User: The target is a DUF3562 domain-containing protein from Corynebacterium.

Target sequence: MANNIDFSIIREHALRNIREDLLTEYAGKYDALEINDAFDAVLRAHKNSAVVEDFVPVLVEAEMRDRLREGDLFPAPAAA

Starting antibody Fv, heavy (H:) and light (L:) chains, each numbered sequentially: VH: QITLKESGPTLVKPTQTLTLTCTVSGFSVSDVHVHWIRQPPGKALEWLGVILFDDDKRYNAAFMSRLTITKDNSKNQVVLTMNNMDPVDTATYYCARGWASWQYFGYWGQGTLVTVSS VL: DIQMTQSPSSLSASVGDRVTITCKASQDISGYLAWYQQKPGKAPKLLIYDASTRFTGVPDRFSGSGYGTDFTFTISSLQPEDIATYFCQQDYDHTPTFGQGTKLEIK

The two are predicted to dock like this:
């Protein structure tokens, strides 16, 4: 395995910018560590299922904003 | 609640392989990124590498030829292996937790000093 | 790799003084910079991230500013417990790099 993970800097910065925008926008409503932990959980789920990595930032932002608006950062997994 | 702790030998001889273990609690190693960072005495911190929550890895190019990071989910541990140690590798070795695409280290282990000498 | 250069390498100040430390990046890193405090024999503690945002539990006397290549860390009123070495760190690319540190003493 090569030592480089197959992320571009552009995708990493897009994810960084989304995280930081959410931390700023929702400051005072949620603890920053809660937002950070939810972000990583959402990212992990989309990264594991993504066919095209370029869509991951858009999908992560959409889901994070849904969770934040609904007040449910750690929803239960879908029932089987 | 969140803790990381480094353990392993404190003295190795030149050319030997160093193996350090980071034991974590308060989170699962399958959910986060765990980094290894070292600090030679009196010098700047040097980032060594990271194992991601999905087991992918990134290594500092300066160390990649002799560095391996693995994890053991059943023991909630991350393992650093560094081959061909040299006296210039004498440093305090830390494990630290970051978040994806946000590599500011909010949680650190206490560090362990590794001395490389004959 | 992106080199981070701090200034000064050491300084002494009195309790109540305003202390300023600078950090310069070898290339534009936007605002992706952190400041850490490290006391002797201890691991670093994160104080400031994204150039100017205080981490959880960090007192208001610690602040940061800057963008691009030039960054400033300030302690507005130095306290006795602030004796430490302070480091900057960039998170712009895949390989985080750290400044060499500024040793702060109280006199």

Reply: All structures and binding effects here are a prediction model's best guesses, presumably reasonable but not measured.

User: What does the mutation H:S101R do?

Reply: H:S101, in CDR-H3, hydrogen-bonds to the target's E12, rests against E12 and L15, and makes a backbone hydrogen bond to R16. The variant is predicted to bind worse, so the starting sequence remains the working design. The model cannot place this variant reliably. Arginine may be too long for the space, and its charge may be unwelcome beside R16.

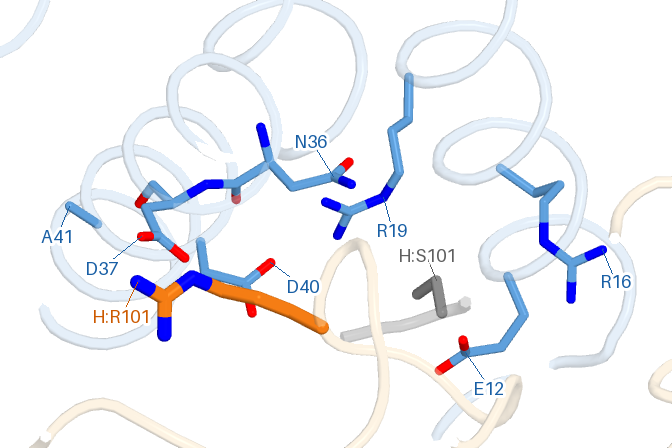
H:S101R laid onto the earlier pose, with the old side chain gray, the new one orange and target residues, including E12, R16, R19 and D40, blue. These views use one predicted model apiece and draw its polar contacts as dashes; a bond that most other predictions lack is treated as absent in the text.

User: What about H:F53W together with H:A100L?

Reply: H:F53, in CDR-H2, lies against target L43 and R44, while H:A100, in CDR-H3, makes backbone hydrogen bonds to R19 and D40. The pair outperforms the working design in silico, and both mutations are carried forward. Tryptophan covers R44, K47 and N48. Leucine keeps the backbone bonds and adds packing against D40 and L43. The larger side chains probably bury more helix surface, though neither can be credited alone.

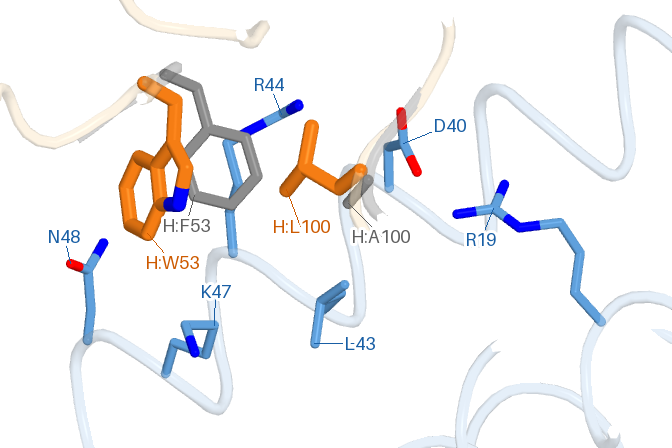
H:F53W and H:A100L with target R19, D40, L43, R44, K47 and N48.

User: How does L:D50I with L:T56S fare?

Reply: Both sit in CDR-L2. L:D50 touches target E20 despite their like charges, and L:T56 only grazes A32 and L33. The predicted effect is negative, and neither is kept. No dependable pose emerges, so contacts cannot explain why a variant that removes an apparent repulsion loses ground, or which mutation is responsible.

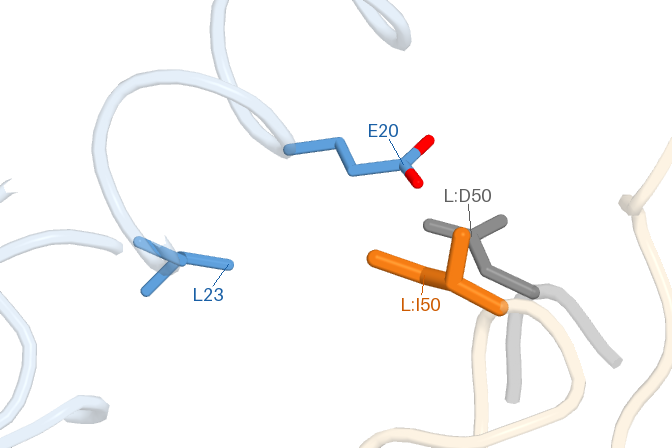
L:D50I with target E20 and L23.

User: What happens with H:L100F?

Reply: H:L100 fits against target D40 and L43, with backbone hydrogen bonds to R19 and D40. Phenylalanine is disfavored by the calculation, so leucine stays. The variant's placement is uncertain, but a rigid aromatic ring may be too bulky for this spot.

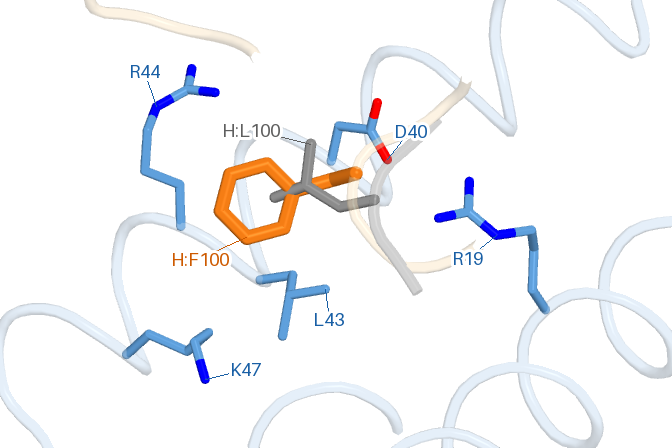
H:L100F with target R19, D40, L43, R44 and K47.

User: And L:T56N?

Reply: L:T56 lies at the rim, just brushing target A32 and L33. Predicted binding is about the same, and threonine is retained. Asparagine settles against L33, and elsewhere H:L100 gains contact with R44, but these additions seem to count for little.

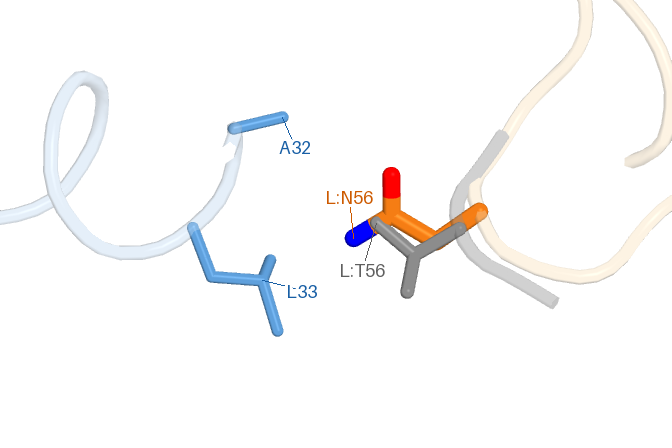
L:T56N with target A32 and L33.

User: What does H:D31E change?

Reply: H:D31, in CDR-H1, holds target R44 through a salt bridge, a backbone hydrogen bond and packing. The predicted effect is neutral, leaving the working design as it is. Glutamate preserves the backbone bond and packing but loses the salt bridge, which suggests that this particular bridge is dispensable.

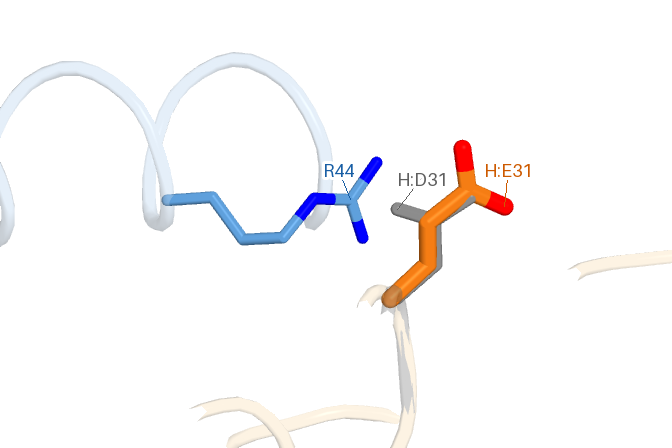
H:D31E with target R44.

User: How about H:L100S?

Reply: This replaces the leucine that packs against target D40 and L43 and forms backbone bonds to R19 and D40. By the model, the variant is far less likely to bind, and it is set aside. It has no well-defined pose. Small, polar serine presumably gives up leucine's packing. Taken with phenylalanine, this points to a preference for a medium-sized nonpolar side chain.

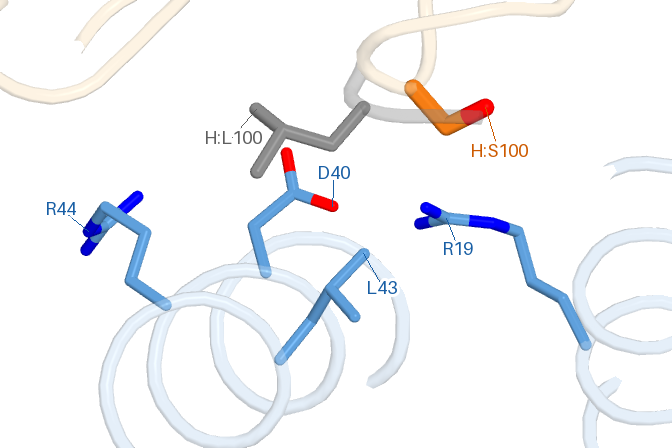
H:L100S laid onto the earlier pose, with target R19, D40, L43 and R44.

User: What is the effect of L:G31K?

Reply: L:G31, in CDR-L1, has no consistent contact with the target. The variant is predicted to bind better and becomes the working design. Lysine hydrogen-bonds to target N17 and forms a salt bridge with E20, although H:W102 loses its contact with target L23. The gain probably comes from a long, positive side chain reaching polar partners that glycine cannot.

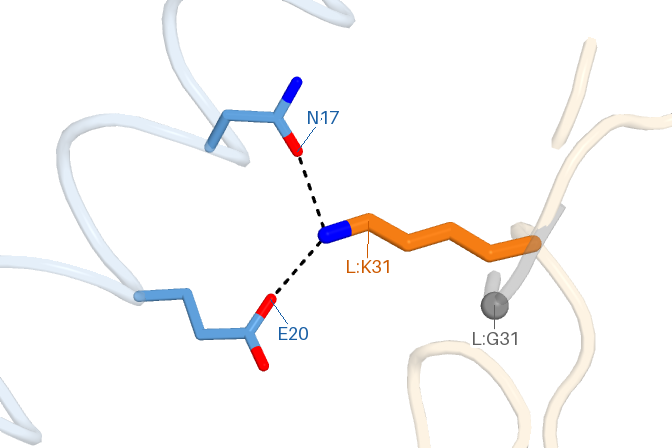
L:G31K with target N17 and E20.

User: What about combining H:W53E and L:Y32I?

Reply: H:W53 covers target R44, K47 and N48. L:Y32, in CDR-L1, leans on H13 and R16 and hydrogen-bonds to N17. This variant underperforms by a wide margin in silico, so both aromatic residues stay. The model finds no convincing arrangement for the complex. Losing two broad rings plausibly strips packing from two separate patches, but the cost cannot be divided between them.

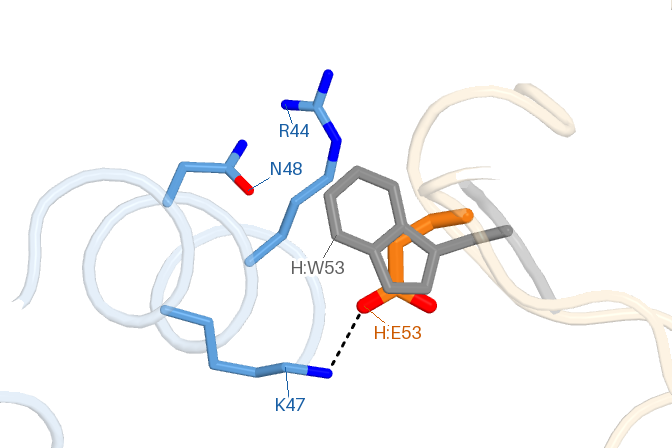
H:W53E with target R44, K47 and N48.

User: And H:W53Q on its own?

Reply: The same tryptophan, spanning target R44, K47 and N48, is now the only residue replaced. The predicted effect is strongly negative, and tryptophan is kept. Glutamine touches only R44. This isolates position 53 as important, probably because a wide, flat ring can lie along the hydrocarbon stretches of arginine and lysine in a way a slim amide cannot.

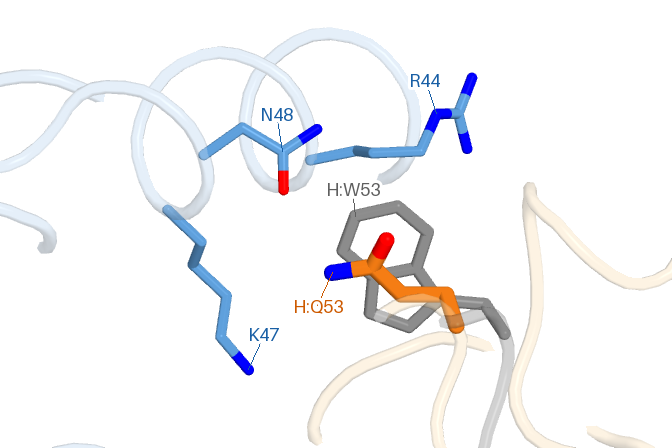
H:W53Q with target R44, K47 and N48.

User: How does H:W102D fare?

Reply: H:W102, in CDR-H3, rests against target R16 and R19. Aspartate is strongly favored by the calculation and joins the working design. It still touches R16 and forms salt bridges with both arginines. Elsewhere, the framework residue L:Y49 gains packing and a hydrogen bond with E20, L:H94 switches its hydrogen bond from S8 to E12, and L:K31 loses its salt bridge to E20. The likely reason for the gain is that these neighboring arginines are better served by a negative charge than by a neutral ring.

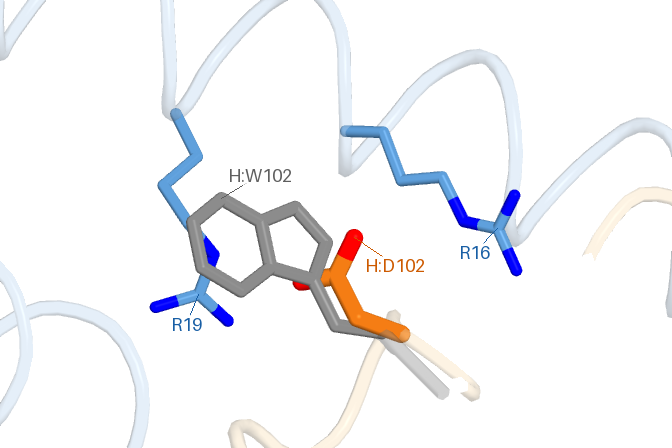
H:W102D with target R16 and R19.

User: What happens with H:D102L?

Reply: H:D102 pairs with the charges of target R16 and R19 and packs against R16. With leucine the design is predicted to bind far worse, so aspartate remains. Leucine touches both arginines but cannot form salt bridges. Nearby CDR-H3 residues pick up contacts with D37, R19 and E12, while H:W99 loses R19 and L:Y49 loses E20. Packing alone apparently cannot replace the charge.

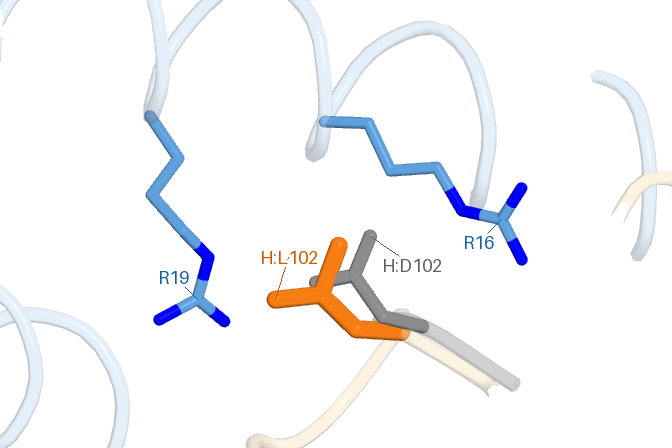
H:D102L with target R16 and R19.

User: What does H:Y107D do?

Reply: H:Y107, at the end of CDR-H3, makes only glancing contact with target L33. The calculation strongly disfavors this mutation, and it is dropped. Aspartate has no lasting target contact. L:K31 regains its salt bridge to E20 but loses its hydrogen bond to N17, L:Y49 loses its hydrogen bond to E20, and H:W99 comes away from R19. The tyrosine's own contact hardly explains so large an effect. It may instead support the loop's shape or the pairing of the antibody chains.

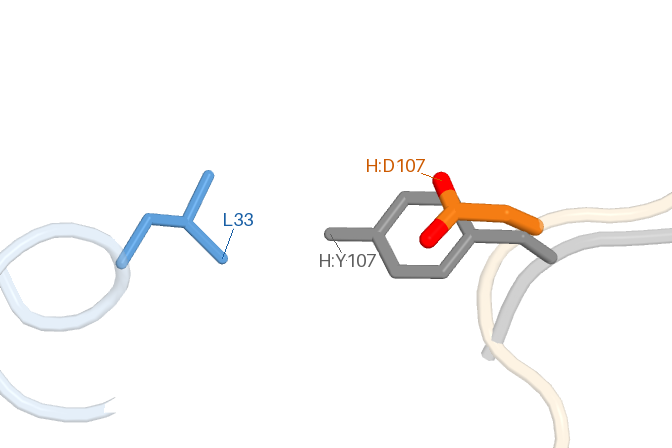
H:Y107D with target L33.

User: How about H:L100I?

Reply: In the working design, H:L100 sits against target D40, L43 and R44, with a backbone hydrogen bond to D40. The variant performs about equally in silico, so leucine is retained. Isoleucine keeps all of these contacts except the one with R44. That fits a site that accepts a medium aliphatic side chain with either branching pattern.

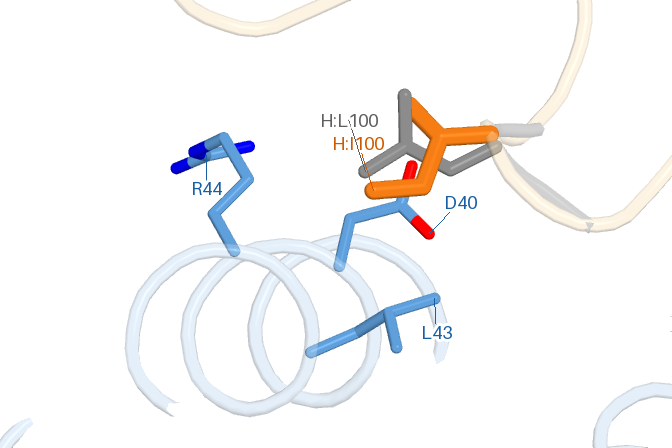
H:L100I with target D40, L43 and R44.

User: And H:D102K?

Reply: This reverses the charge of the aspartate that bridges target R16 and R19. The model rates the variant much less likely to bind, and the working design is unchanged. Lysine lies against both arginines and finds a salt bridge with E20. Among other shifts, H:W99 trades R19 for D37, L:H94 trades E12 for S8, and L:K31 loses N17. The new bridge probably cannot make up for losing the arginine pairings and placing a positive charge beside them.

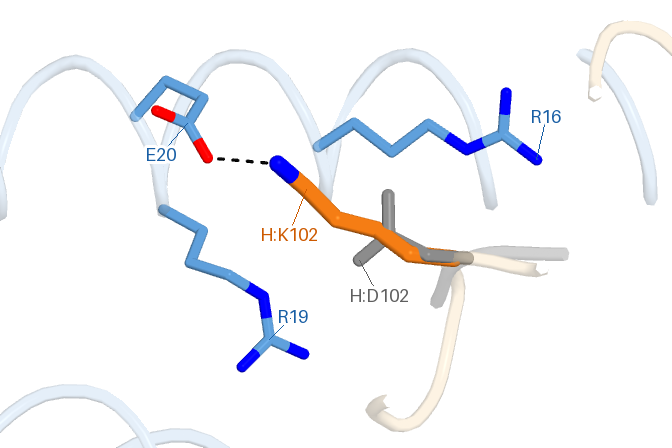
H:D102K with target R16, R19 and E20.

User: What is the effect of L:D93N?

Reply: L:D93, in CDR-L3, only skims target I9. Predicted binding is essentially unchanged, so aspartate stays. Asparagine makes the same faint contact, suggesting that the charge here matters little.

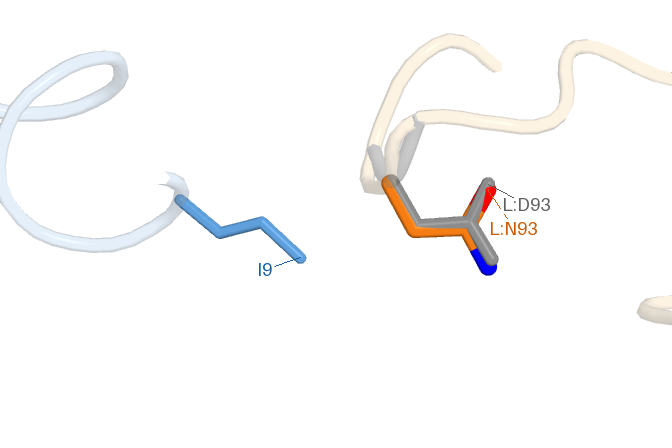
L:D93N with target I9.

User: Which design ranks highest overall?

Reply: It is the working design carrying H:F53W, H:A100L, H:W102D and L:G31K. It is predicted to bind far better than the start, and its interface is modelled with confidence.

Its sequence: VH: QITLKESGPTLVKPTQTLTLTCTVSGFSVSDVHVHWIRQPPGKALEWLGVILWDDDKRYNAAFMSRLTITKDNSKNQVVLTMNNMDPVDTATYYCARGWLSDQYFGYWGQGTLVTVSS VL: DIQMTQSPSSLSASVGDRVTITCKASQDISKYLAWYQQKPGKAPKLLIYDASTRFTGVPDRFSGSGYGTDFTFTISSLQPEDIATYFCQQDYDHTPTFGQGTKLEIK

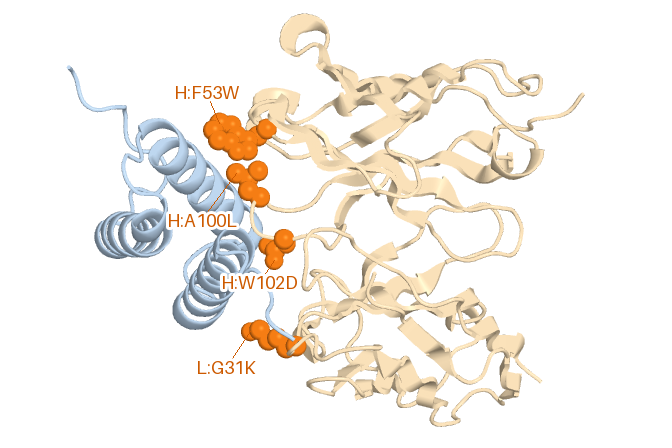
The whole final complex, with the target pale blue, the binder pale orange and the side chains that differ from the start as orange spheres.

User: What does this target want from a binder?

Reply: The predictions favor an interface centered on CDR-H3, with a negative side chain at H:102 facing target R16 and R19. Aspartate ranks far above tryptophan, leucine and lysine there. At H:100 they favor leucine or isoleucine against D40 and L43, and at H:53 a broad aromatic ring, with tryptophan covering R44, K47 and N48. The two basic patches thus seem to want different things: charge pairing at R16 and R19, and surface coverage around R44 and K47. On the light chain, lysine is preferred to glycine at L:31, within reach of N17 and E20.

Around these positions, the modelled interface uses H:W99 against target R19, L33, N36 and D40, L:Y32 and L:Y92 against H13, and L:D91 paired with R16. Target E12 is held by H:R58, H:Q103 and L:H94. None of these binder residues is varied alone, so their individual worth is unknown. Conservative changes at H:31, L:56 and L:93 can leave predicted binding about level.

The predictions argue against a positive or nonpolar residue at H:102, serine or phenylalanine at H:100, glutamine at H:53 and arginine in place of the small H:S101. They also favor keeping H:Y107, which appears to matter far more than its slight contact with the target suggests.